The target is a putative RNA-binding protein from unclassified Candidatus Methanoperedenaceae.

Target sequence: MIGENENLNTSPANQEEMCELKTILVDGERRETLMENTIRIRITGDRIELTDILGERKITDGKIKEINITRQEAIIVK

Starting antibody Fv (each chain numbered sequentially; H: marks heavy-chain residues, L: light-chain residues, and target residues take no prefix): VH: EVQLLESGGGLVQPGGSLRLSCAASGFTLSRYPTSWVRQAPGKGLEWVSVIAYGENLTYYADSVKGRFTISRDNSKNTLYLQMNSLRAEDTAVYYCTTWVLDDYEPDKQYWGQGTLVTVSS VL: DIVMTQSPLSLPVTPGEPASISCRSSQSAVDRYGIYTFDWYLQKPGQSPQLLIYLVSLRYSGVPDRFSGSGSGTDFTLKISRVEAEDVGVYYCMQDRNGPSTFGQGTKLEIK

In silico complex, binder last:
């Protein structure tokens, strides 16, 4: 269920649809959502910087295992 | 050159309304989340509102929720803050700010110069 | 909201001497899987805020290496190894873990 903040908006004609990714960390058998609406994943060596649709950022280490656009998911493994 | 320029501040009576503008140049505003931050005279910084990248999802500080509305006009590359039911405690310099995400490091953070809103009888 | 508590609130410093500013958050900016936003800003007199350190310890572009950030859990520190005259202003810590950003009260750094 998608939570709404302050405004409920309908898409106007010609509005871009944006692709946001749910970023999930897999560490052994543990799975944790690191970020629900990731708009940028930047990789520098083993460092991964996540930025969400509101500008919140998180750094984690690991490797990108999978990006699935149809499921809107990014999987990071430690 | 990236710039953010706020305008629309001024003197207004309690209960009044005012609309602030933040004109962006040198980048496309709708491609990045953009925020309003305010600073009352002699006080610290307070985050007011943010509008999301690419969508009309918005978030507000509890102190302004229901009274303020953040919006964006993509054709004018301009962010707005509509302030209604103004109170004395809304007196502040209002800044707009954003991260501009770079294809290469480093990302840049930009702030406008601020516009003063004074709410007084 | 997450409360950010800075100390000291006023910091007079002799030029060339080190300075240290502490910030405590009411919730951790670090968990077992990563580090959330925790930033330091400087607002020079008459200017807009400017970013110094982001994500706890990363220096923003163009910030001199005499500035460093550190910390974990709820306790974070900004250090200036040798204070210069242009470092005068108010320093703010900021976090953004679960919704709206919150800032500390500010630390006013002055030259003695």
């Amino acid at each position: 269920m998608i939570g709404e903040n302050e405004n409920l908006n309908t898409s106007p004609a010609n509005q871009e649809e944006m692709c946001e990714l749910k970023t999930i960390l897999v560490d052994g058998e543990r799975r944790e959502t690191l970020m629900e609406n990731t708009i940028r994943i930047r990789i520098t060596g083993d460092r991964i910087e996540l930025t969400d649709i509101l500008g919140e950022r998180k750094i984690t280490d690991g490797k990108i295992k999978e990006i699935n656009i149809t499921r809107q998911e990014a999987i990071i493994v430690k | 050159e990236v710039q953010l320029l706020e305008s629309g501040g001024g003197l207004v009576q309690p209960g009044g309304s005012l609309r602030l503008s933040c004109a962006a140049s040198g980048f496309t505003l709708s491609r990045y989340p953009t925020s309003w931050v305010r600073q009352a005279p002699g006080k610290g910084l307070e985050w007011v509102s943010v509008i999301a990248y690419g969508e009309n999802l918005t978030y507000y500080a509890d102190s302004v929720k229901g009274r303020f509305t953040i919006s964006r006009d993509n054709s004018k590359n301009t962010l707005y803050l509509q302030m209604n039911s103004l109170r004395a405690e809304d007196t502040a310099v209002y800044y707009c700010t954003t991260w501009v995400l770079d294809d290469y490091e480093p990302d840049k953070q930009y702030w406008g110069q601020g516009t003063l809103v004074t709410v007084s009888s | 909201d997450i409360v950010m508590t800075q100390s000291p609130l006023s910091l007079p410093v002799t030029p060339g001497e080190p300075a240290s500013i502490s910030c405590r958050s009411s919730q951790s900016a670090v968990d077992r899987y990563g580090i959330y936003t925790f930033d330091w800003y400087l607002q020079k007199p008459g200017q807009s805020p400017q970013l110094l350190i982001y994500l706890v310890s990363l220096r923003y572009s163009g910030v001199p290496d005499r500035f460093s950030g550190s910390g974990s859990g709820t306790d974070f520190t900004l250090k200036i190894s040798r204070v210069e005259a242009e470092d005068v202003g108010v320093y703010y810590c900021m976090q953004d873990r679960n919704g709206p950003s919150t800032f500390g009260q500010g630390t006013k750094l002055e030259i003695k």

All structures and effects on binding described here were computed, and none was measured.

Trial 1 was L:L55→F/L:D96→L. What the pair did, basically, was boost predicted binding, and it became the current lead. In CDR-L2, L:L55 had rested against the target's E49, R57 and I59, and the larger phenylalanine kept those contacts while also reaching K58. In CDR-L3, L:D96 had held a negative charge next to the target's E56, whereas leucine touched the same residue without that charge. L:I35 also settled against I59. Fuller packing and relief of repulsion are both plausible reasons, but the edits came together, so neither can take the credit alone.

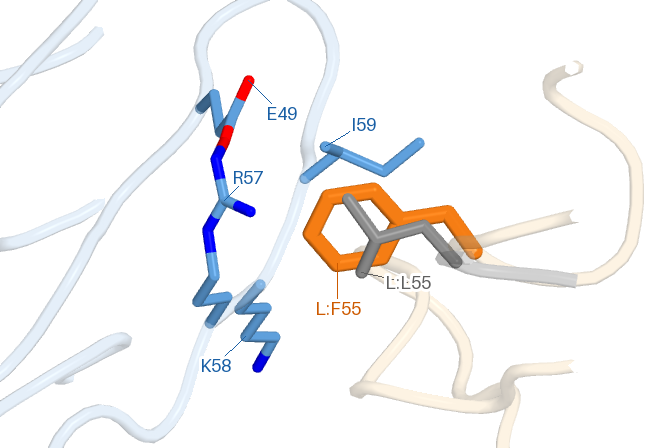
L:L55→F beside target E49, R57, K58 and I59, with the old side chain in gray, the new one in orange and target residues in blue. The close-ups each come from a single predicted structure, whose polar contacts are dashed; some don't hold up in repeat predictions, and the text doesn't count them.

Trial 2 was H:D107→W. According to the prediction, this variant bound worse than the current lead, and it was dropped. The CDR-H3 aspartate had formed salt bridges with the target's R40, R42 and R57. Tryptophan lay against R40 and R57 but had no charge to offer them, and the backbone hydrogen bond from H:D102 to R42 disappeared too. A new salt bridge from L:D39 to R57 evidently did not compensate. This arginine cluster seems to prefer a counter-charge to a large aromatic surface.

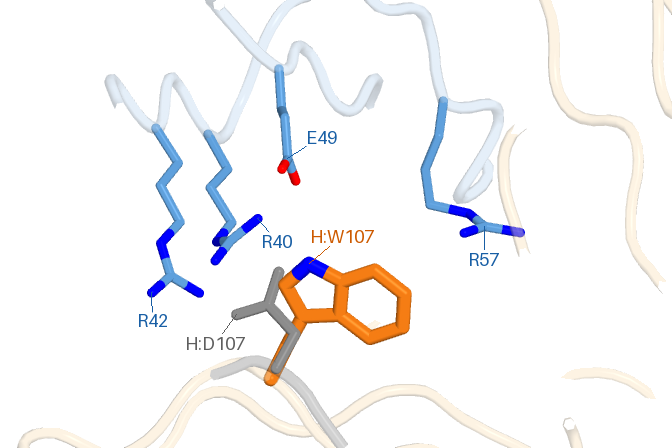
H:D107→W with target R40, R42, E49 and R57.

Trial 3 combined H:L57→W/L:T37→Y. The computed verdict was destabilizing for binding, so the current lead stayed. In CDR-H2, H:L57 had only grazed the target's I53, and tryptophan made fuller contact. In CDR-L1, L:T37 had held R57 through a backbone-to-backbone hydrogen bond and another from its hydroxyl to the R57 backbone. Tyrosine kept the main-chain bond and leaned on R57, but lost the side-chain bond. Elsewhere, H:E105 lost its backbone hydrogen bond to R42, and L:I35 its packing against I59. The added bulk may have disturbed a close fit, though either edit could have been responsible.

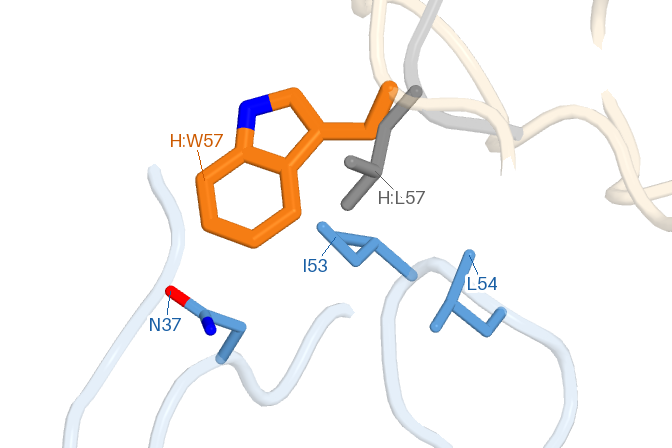
H:L57→W with target N37, I53 and L54.

For trial 4, H:L101→K/L:N98→G, predicted binding was lower, and neither edit was kept. H:L101 in CDR-H3 had sat against the target's R40 and T51, while lysine retained only R40. The salt bridge between H:D107 and R57 was lost as well. In CDR-L3, glycine made the same backbone hydrogen bond to E56 as L:N98 had. A positive charge beside the arginine cluster is a natural suspect, but glycine could also have loosened its loop, and the two were not separated.

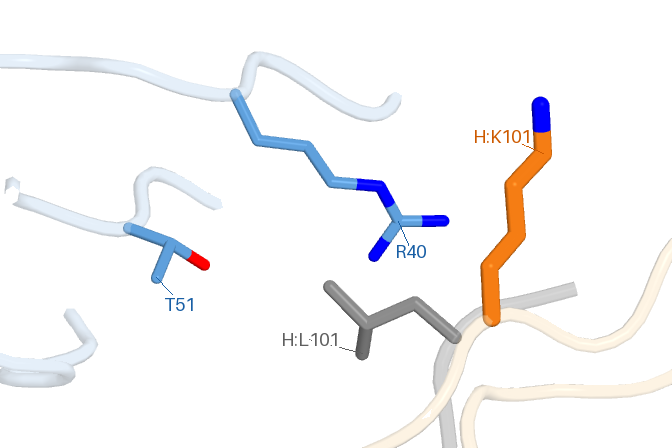
H:L101→K with target R40 and T51.

With H:E55→R/H:D102→S in trial 5, modelled binding came out stronger than for the current lead, and both edits were carried forward. H:E55 in CDR-H2 had had no stable partner, whereas arginine formed a salt bridge with the target's E20. In CDR-H3, serine preserved the backbone hydrogen bond that H:D102 had made to R42 and added one to R40. L:Y33 also picked up contact with R30. The charge reversal looks well matched to an acidic neighbor, although the extra hydrogen bond may have mattered just as much.

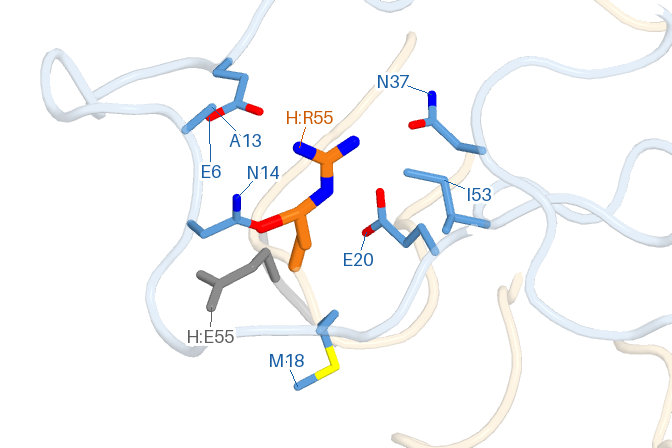
H:E55→R, with the old binder laid onto the new pose, among target residues including M18, E20, N37 and I53.

In trial 6, under H:G54→H/H:T58→D, predicted binding was essentially preserved, and the current lead was unchanged. Both positions are in CDR-H2. Histidine rested on the target's M18, which glycine had only brushed, while aspartate gave up the threonine's faint contact with N5 and found no steady replacement. Nearby contacts shuffled, with H:V50 gaining the target's L54 as H:Y59 lost it. The extra contact with M18 therefore came with no clear net benefit.

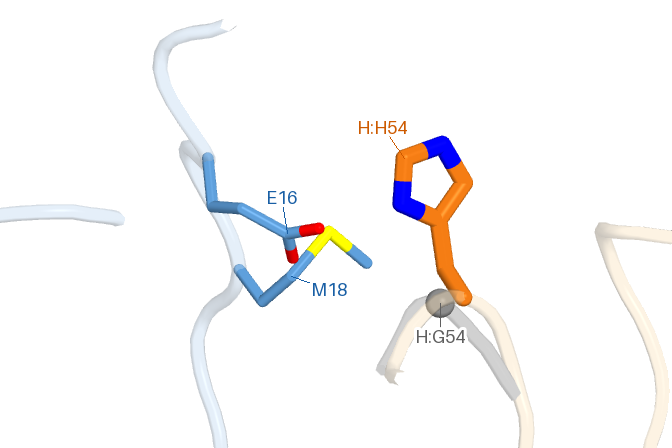
H:G54→H with target E16 and M18.

Trial 7 was the single edit L:G34→A. What it did was raise predicted binding, making this variant the current lead. The CDR-L1 glycine had been in marginal contact with the target's I59 and T60, and alanine merely skimmed I59, so its own contacts do not explain the result. Its neighbor L:Y33, however, left R30, came against D27 and K78, and formed a hydrogen bond to D27. Alanine allows fewer backbone conformations than glycine, so it may have steadied the loop in a shape that placed the tyrosine better.

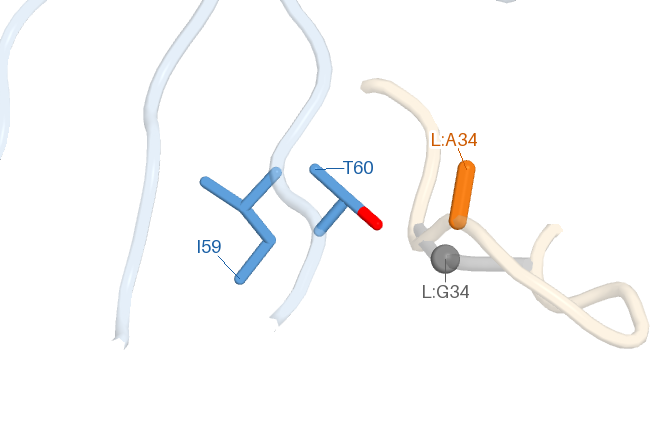
L:G34→A with target I59 and T60.

Trial 8 changed the same position with L:A34→V. The prediction had this variant binding better than the current lead, which it replaced. Where alanine had hardly reached I59, valine nestled against the target's L34 and K58, with no contact changes elsewhere. The likely explanation is that its branched hydrocarbon side chain met the leucine and the aliphatic stretch of the lysine, while still restricting the loop more than glycine had.

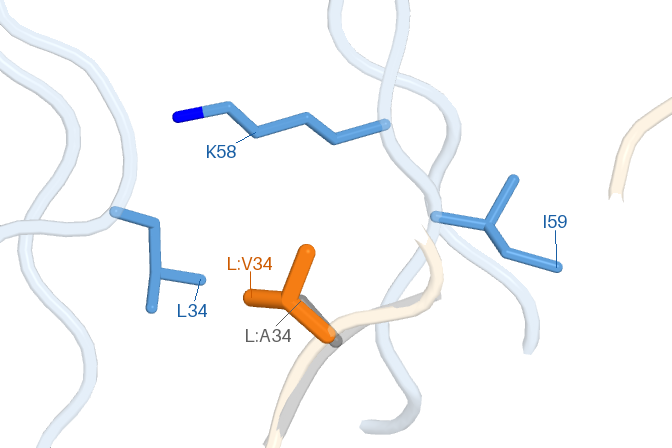
L:A34→V with target L34, K58 and I59.

Trial 9 was L:L58→N, and the computed verdict was neutral for binding. The edit was not adopted. The CDR-L2 leucine had lain against the target's R47, which asparagine scarcely touched. The main-chain hydrogen bond between L:T37 and R57 also dropped out, while H:R55 gained contact with M18, and L:R32 and L:Y33 with R30. Those changes may have balanced, or the contact with R47 may have been worth little.

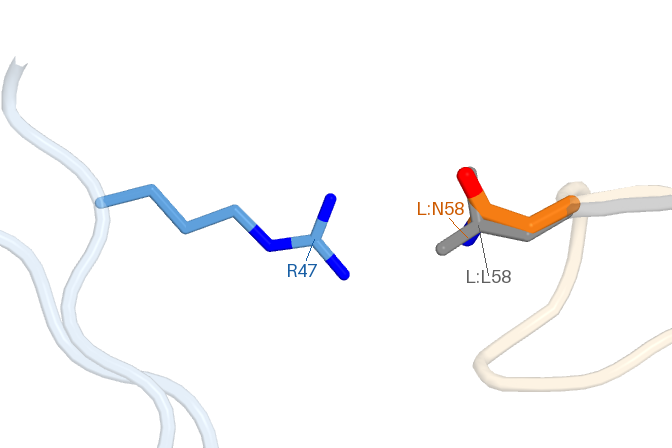
L:L58→N near target R47, with the old binder laid onto the new pose.

For trial 10, H:Y53→A/H:W99→Y, predicted binding held about steady, and the current lead stood. In CDR-H2, alanine lost the tyrosine's contacts with the target's M18 and I39 but kept the main-chain hydrogen bond with I53. In CDR-H3, tyrosine lay against R57 as H:W99 had, and added a hydrogen bond to it. R57 switched its salt bridge from H:D107 to L:D39, and H:L101 reached I39. This pair alone could not distinguish two harmless edits from a loss offset by a gain.

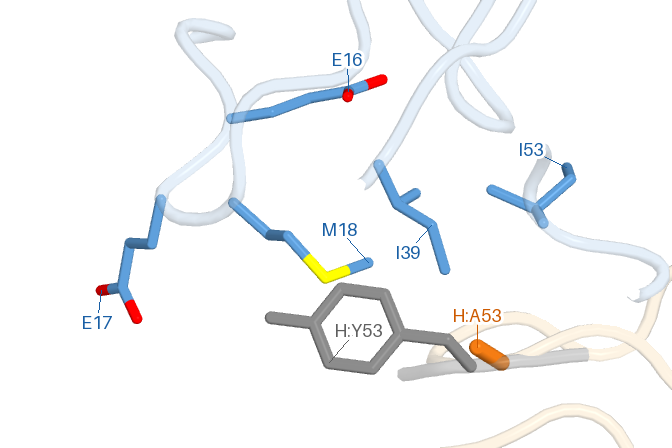
H:Y53→A with target E16, E17, M18, I39 and I53.

With H:Y53→A/L:Y36→L in trial 11, modelled binding came out weaker than for the current lead, and the pair was discarded. Alanine again kept the backbone bond with the target's I53 and lost I39, though here it still touched M18. In CDR-L1, leucine contacted K58 just as L:Y36 had. Since the alanine had been tolerated in trial 10, suspicion fell on the light-chain edit, although this trial did not isolate it.

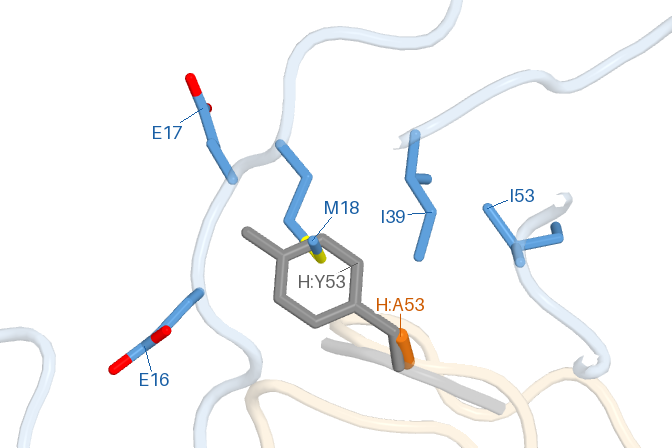
H:Y53→A and the surrounding target residues, including M18, I39 and I53.

Under H:S30→N/H:S102→Q in trial 12, predicted binding was roughly maintained, and neither edit was taken up. Position H:30 in CDR-H1 had no lasting target contact as either serine or asparagine. At H:102, glutamine kept the backbone hydrogen bond to the target's R42 and lost the one to R40. That suggests the R40 bond was not essential, and that this position, which made its contacts through backbone hydrogen bonds, could accept different neutral polar side chains.

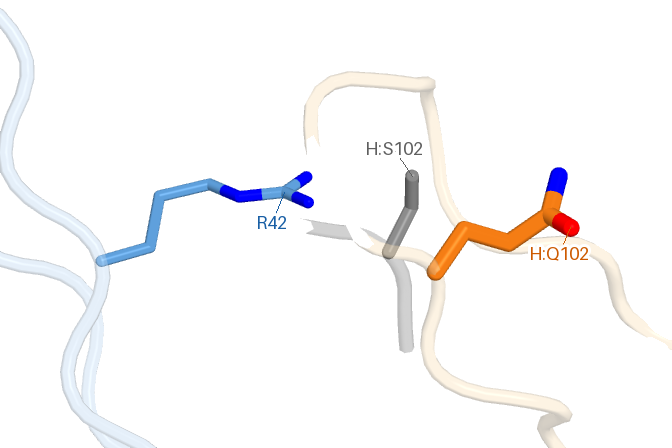
H:S102→Q with target R42.

Trial 13 was L:Y36→L on its own. Its effect was to reduce predicted binding, so the tyrosine stayed. Both side chains touched the target's K58, and the changes elsewhere looked harmless: H:A52 gained contact with L54, H:R55 with M18 and L:R32 with R30, while L:D31 was no longer close to the like-charged E32. The contacts alone thus do not explain the loss. One possibility is that a flat aromatic ring supports the long lysine side chain better than leucine does. Whatever the cause, this edit could account for the result of trial 11.

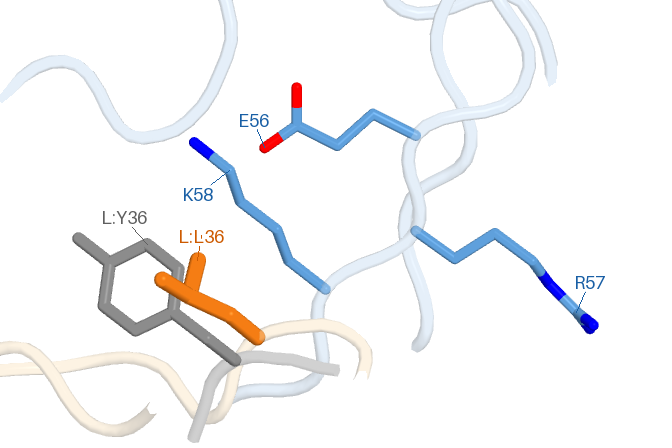
L:Y36→L with target E56, R57 and K58.

Trial 14 was L:R32→K. According to the prediction, it bound about as well as the current lead, which was retained. The CDR-L1 arginine had sat near the target's R30, and lysine left the same positive charge in that spot. L:Y33 gained contact with R30 to no evident effect. Because the swap conserved charge, it did not test whether removing the possible repulsion would help.

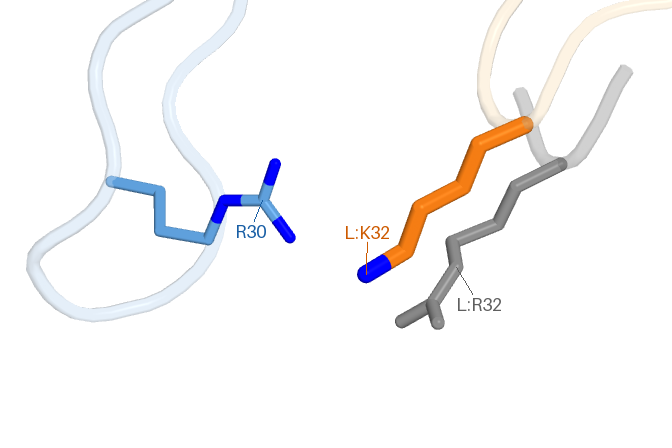
L:R32→K with target R30.

Trial 15 was H:Y53→A alone. The computed verdict was neutral, and the current lead kept its tyrosine. Alanine gave up contact with the target's I39 but still touched M18 and maintained the main-chain hydrogen bond with I53. The ring therefore appeared to contribute little, which agreed with trial 10 and further pointed to L:Y36→L as the cause of the drop in trial 11.

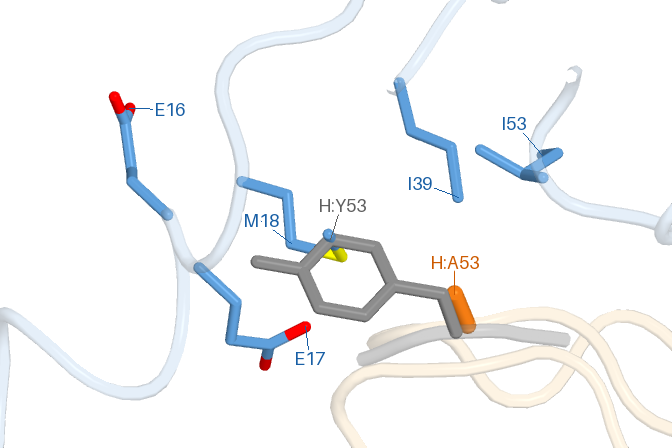
H:Y53→A shown against target E16, E17, M18, I39 and I53.

For trial 16, L:T37→S, predicted binding was about level, and the edit was not carried forward. Serine reproduced the threonine's main-chain pairing with the target's R57 as well as its side-chain hydrogen bond to the R57 backbone. The threonine methyl group thus seemed dispensable. A hydroxyl close to the backbone may be what suits this position, which would also fit the loss of that bond with tyrosine in trial 3.

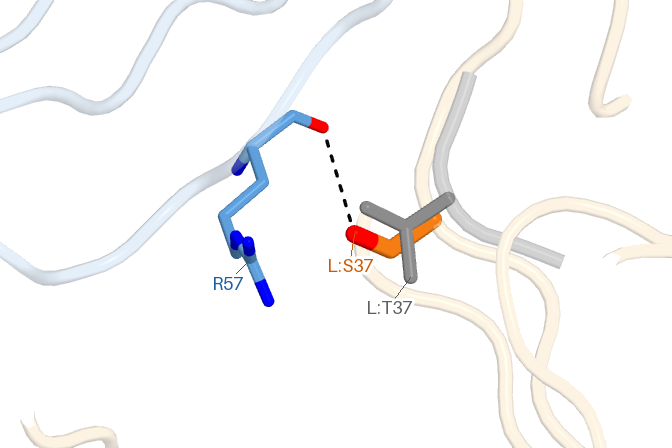
L:T37→S with target R57.

The best design overall was the one from trial 8, which was predicted to bind far better than the start and had a confidently modelled interface. It carried H:E55→R/H:D102→S/L:G34→V/L:L55→F/L:D96→L.

Final sequence: VH: EVQLLESGGGLVQPGGSLRLSCAASGFTLSRYPTSWVRQAPGKGLEWVSVIAYGRNLTYYADSVKGRFTISRDNSKNTLYLQMNSLRAEDTAVYYCTTWVLSDYEPDKQYWGQGTLVTVSS VL: DIVMTQSPLSLPVTPGEPASISCRSSQSAVDRYVIYTFDWYLQKPGQSPQLLIYFVSLRYSGVPDRFSGSGSGTDFTLKISRVEAEDVGVYYCMQLRNGPSTFGQGTKLEIK

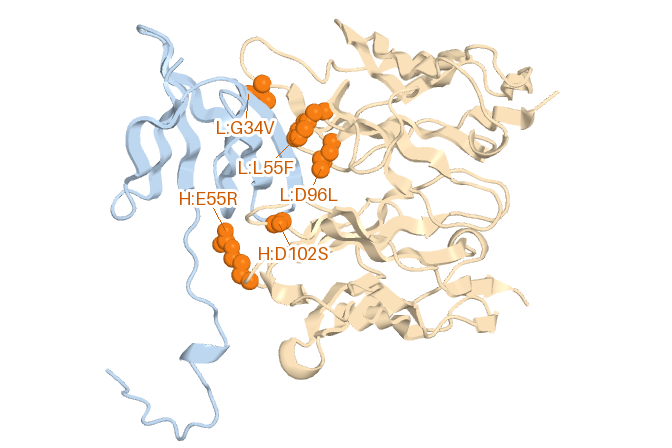
The whole final complex, with the target in pale blue, the binder in pale orange and the side chains that differ from the start as orange spheres.

Taken together, the predictions favor a binder that pairs its CDR-L1 backbone with the target's strand at R57 and I59, through L:T37 and L:I35. Around that pairing they favor valine at L:34 over alanine or glycine, tyrosine over leucine at L:36, and a small hydroxyl side chain at L:37, with L:Y33 reaching D27. On the heavy chain they favor an acidic residue at H:107, facing R40, R42 and R57, while H:53 supplies a backbone bond to I53 with either tyrosine or alanine. From paired edits only, they also favor phenylalanine at L:55 along with an uncharged leucine at L:96 beside E56, and arginine at H:55 near E20 along with a neutral polar residue at H:102.

They argue against trading the H:107 charge for bulk or replacing the L:36 ring with leucine. With less certainty about the individual edits, they also disfavor lysine at H:101 combined with glycine at L:98, and large aromatics at H:57 and L:37 together. The substitutions tried at H:30, H:53, H:54, H:58, H:99, L:32 and L:58, some only in pairs, made little predicted difference.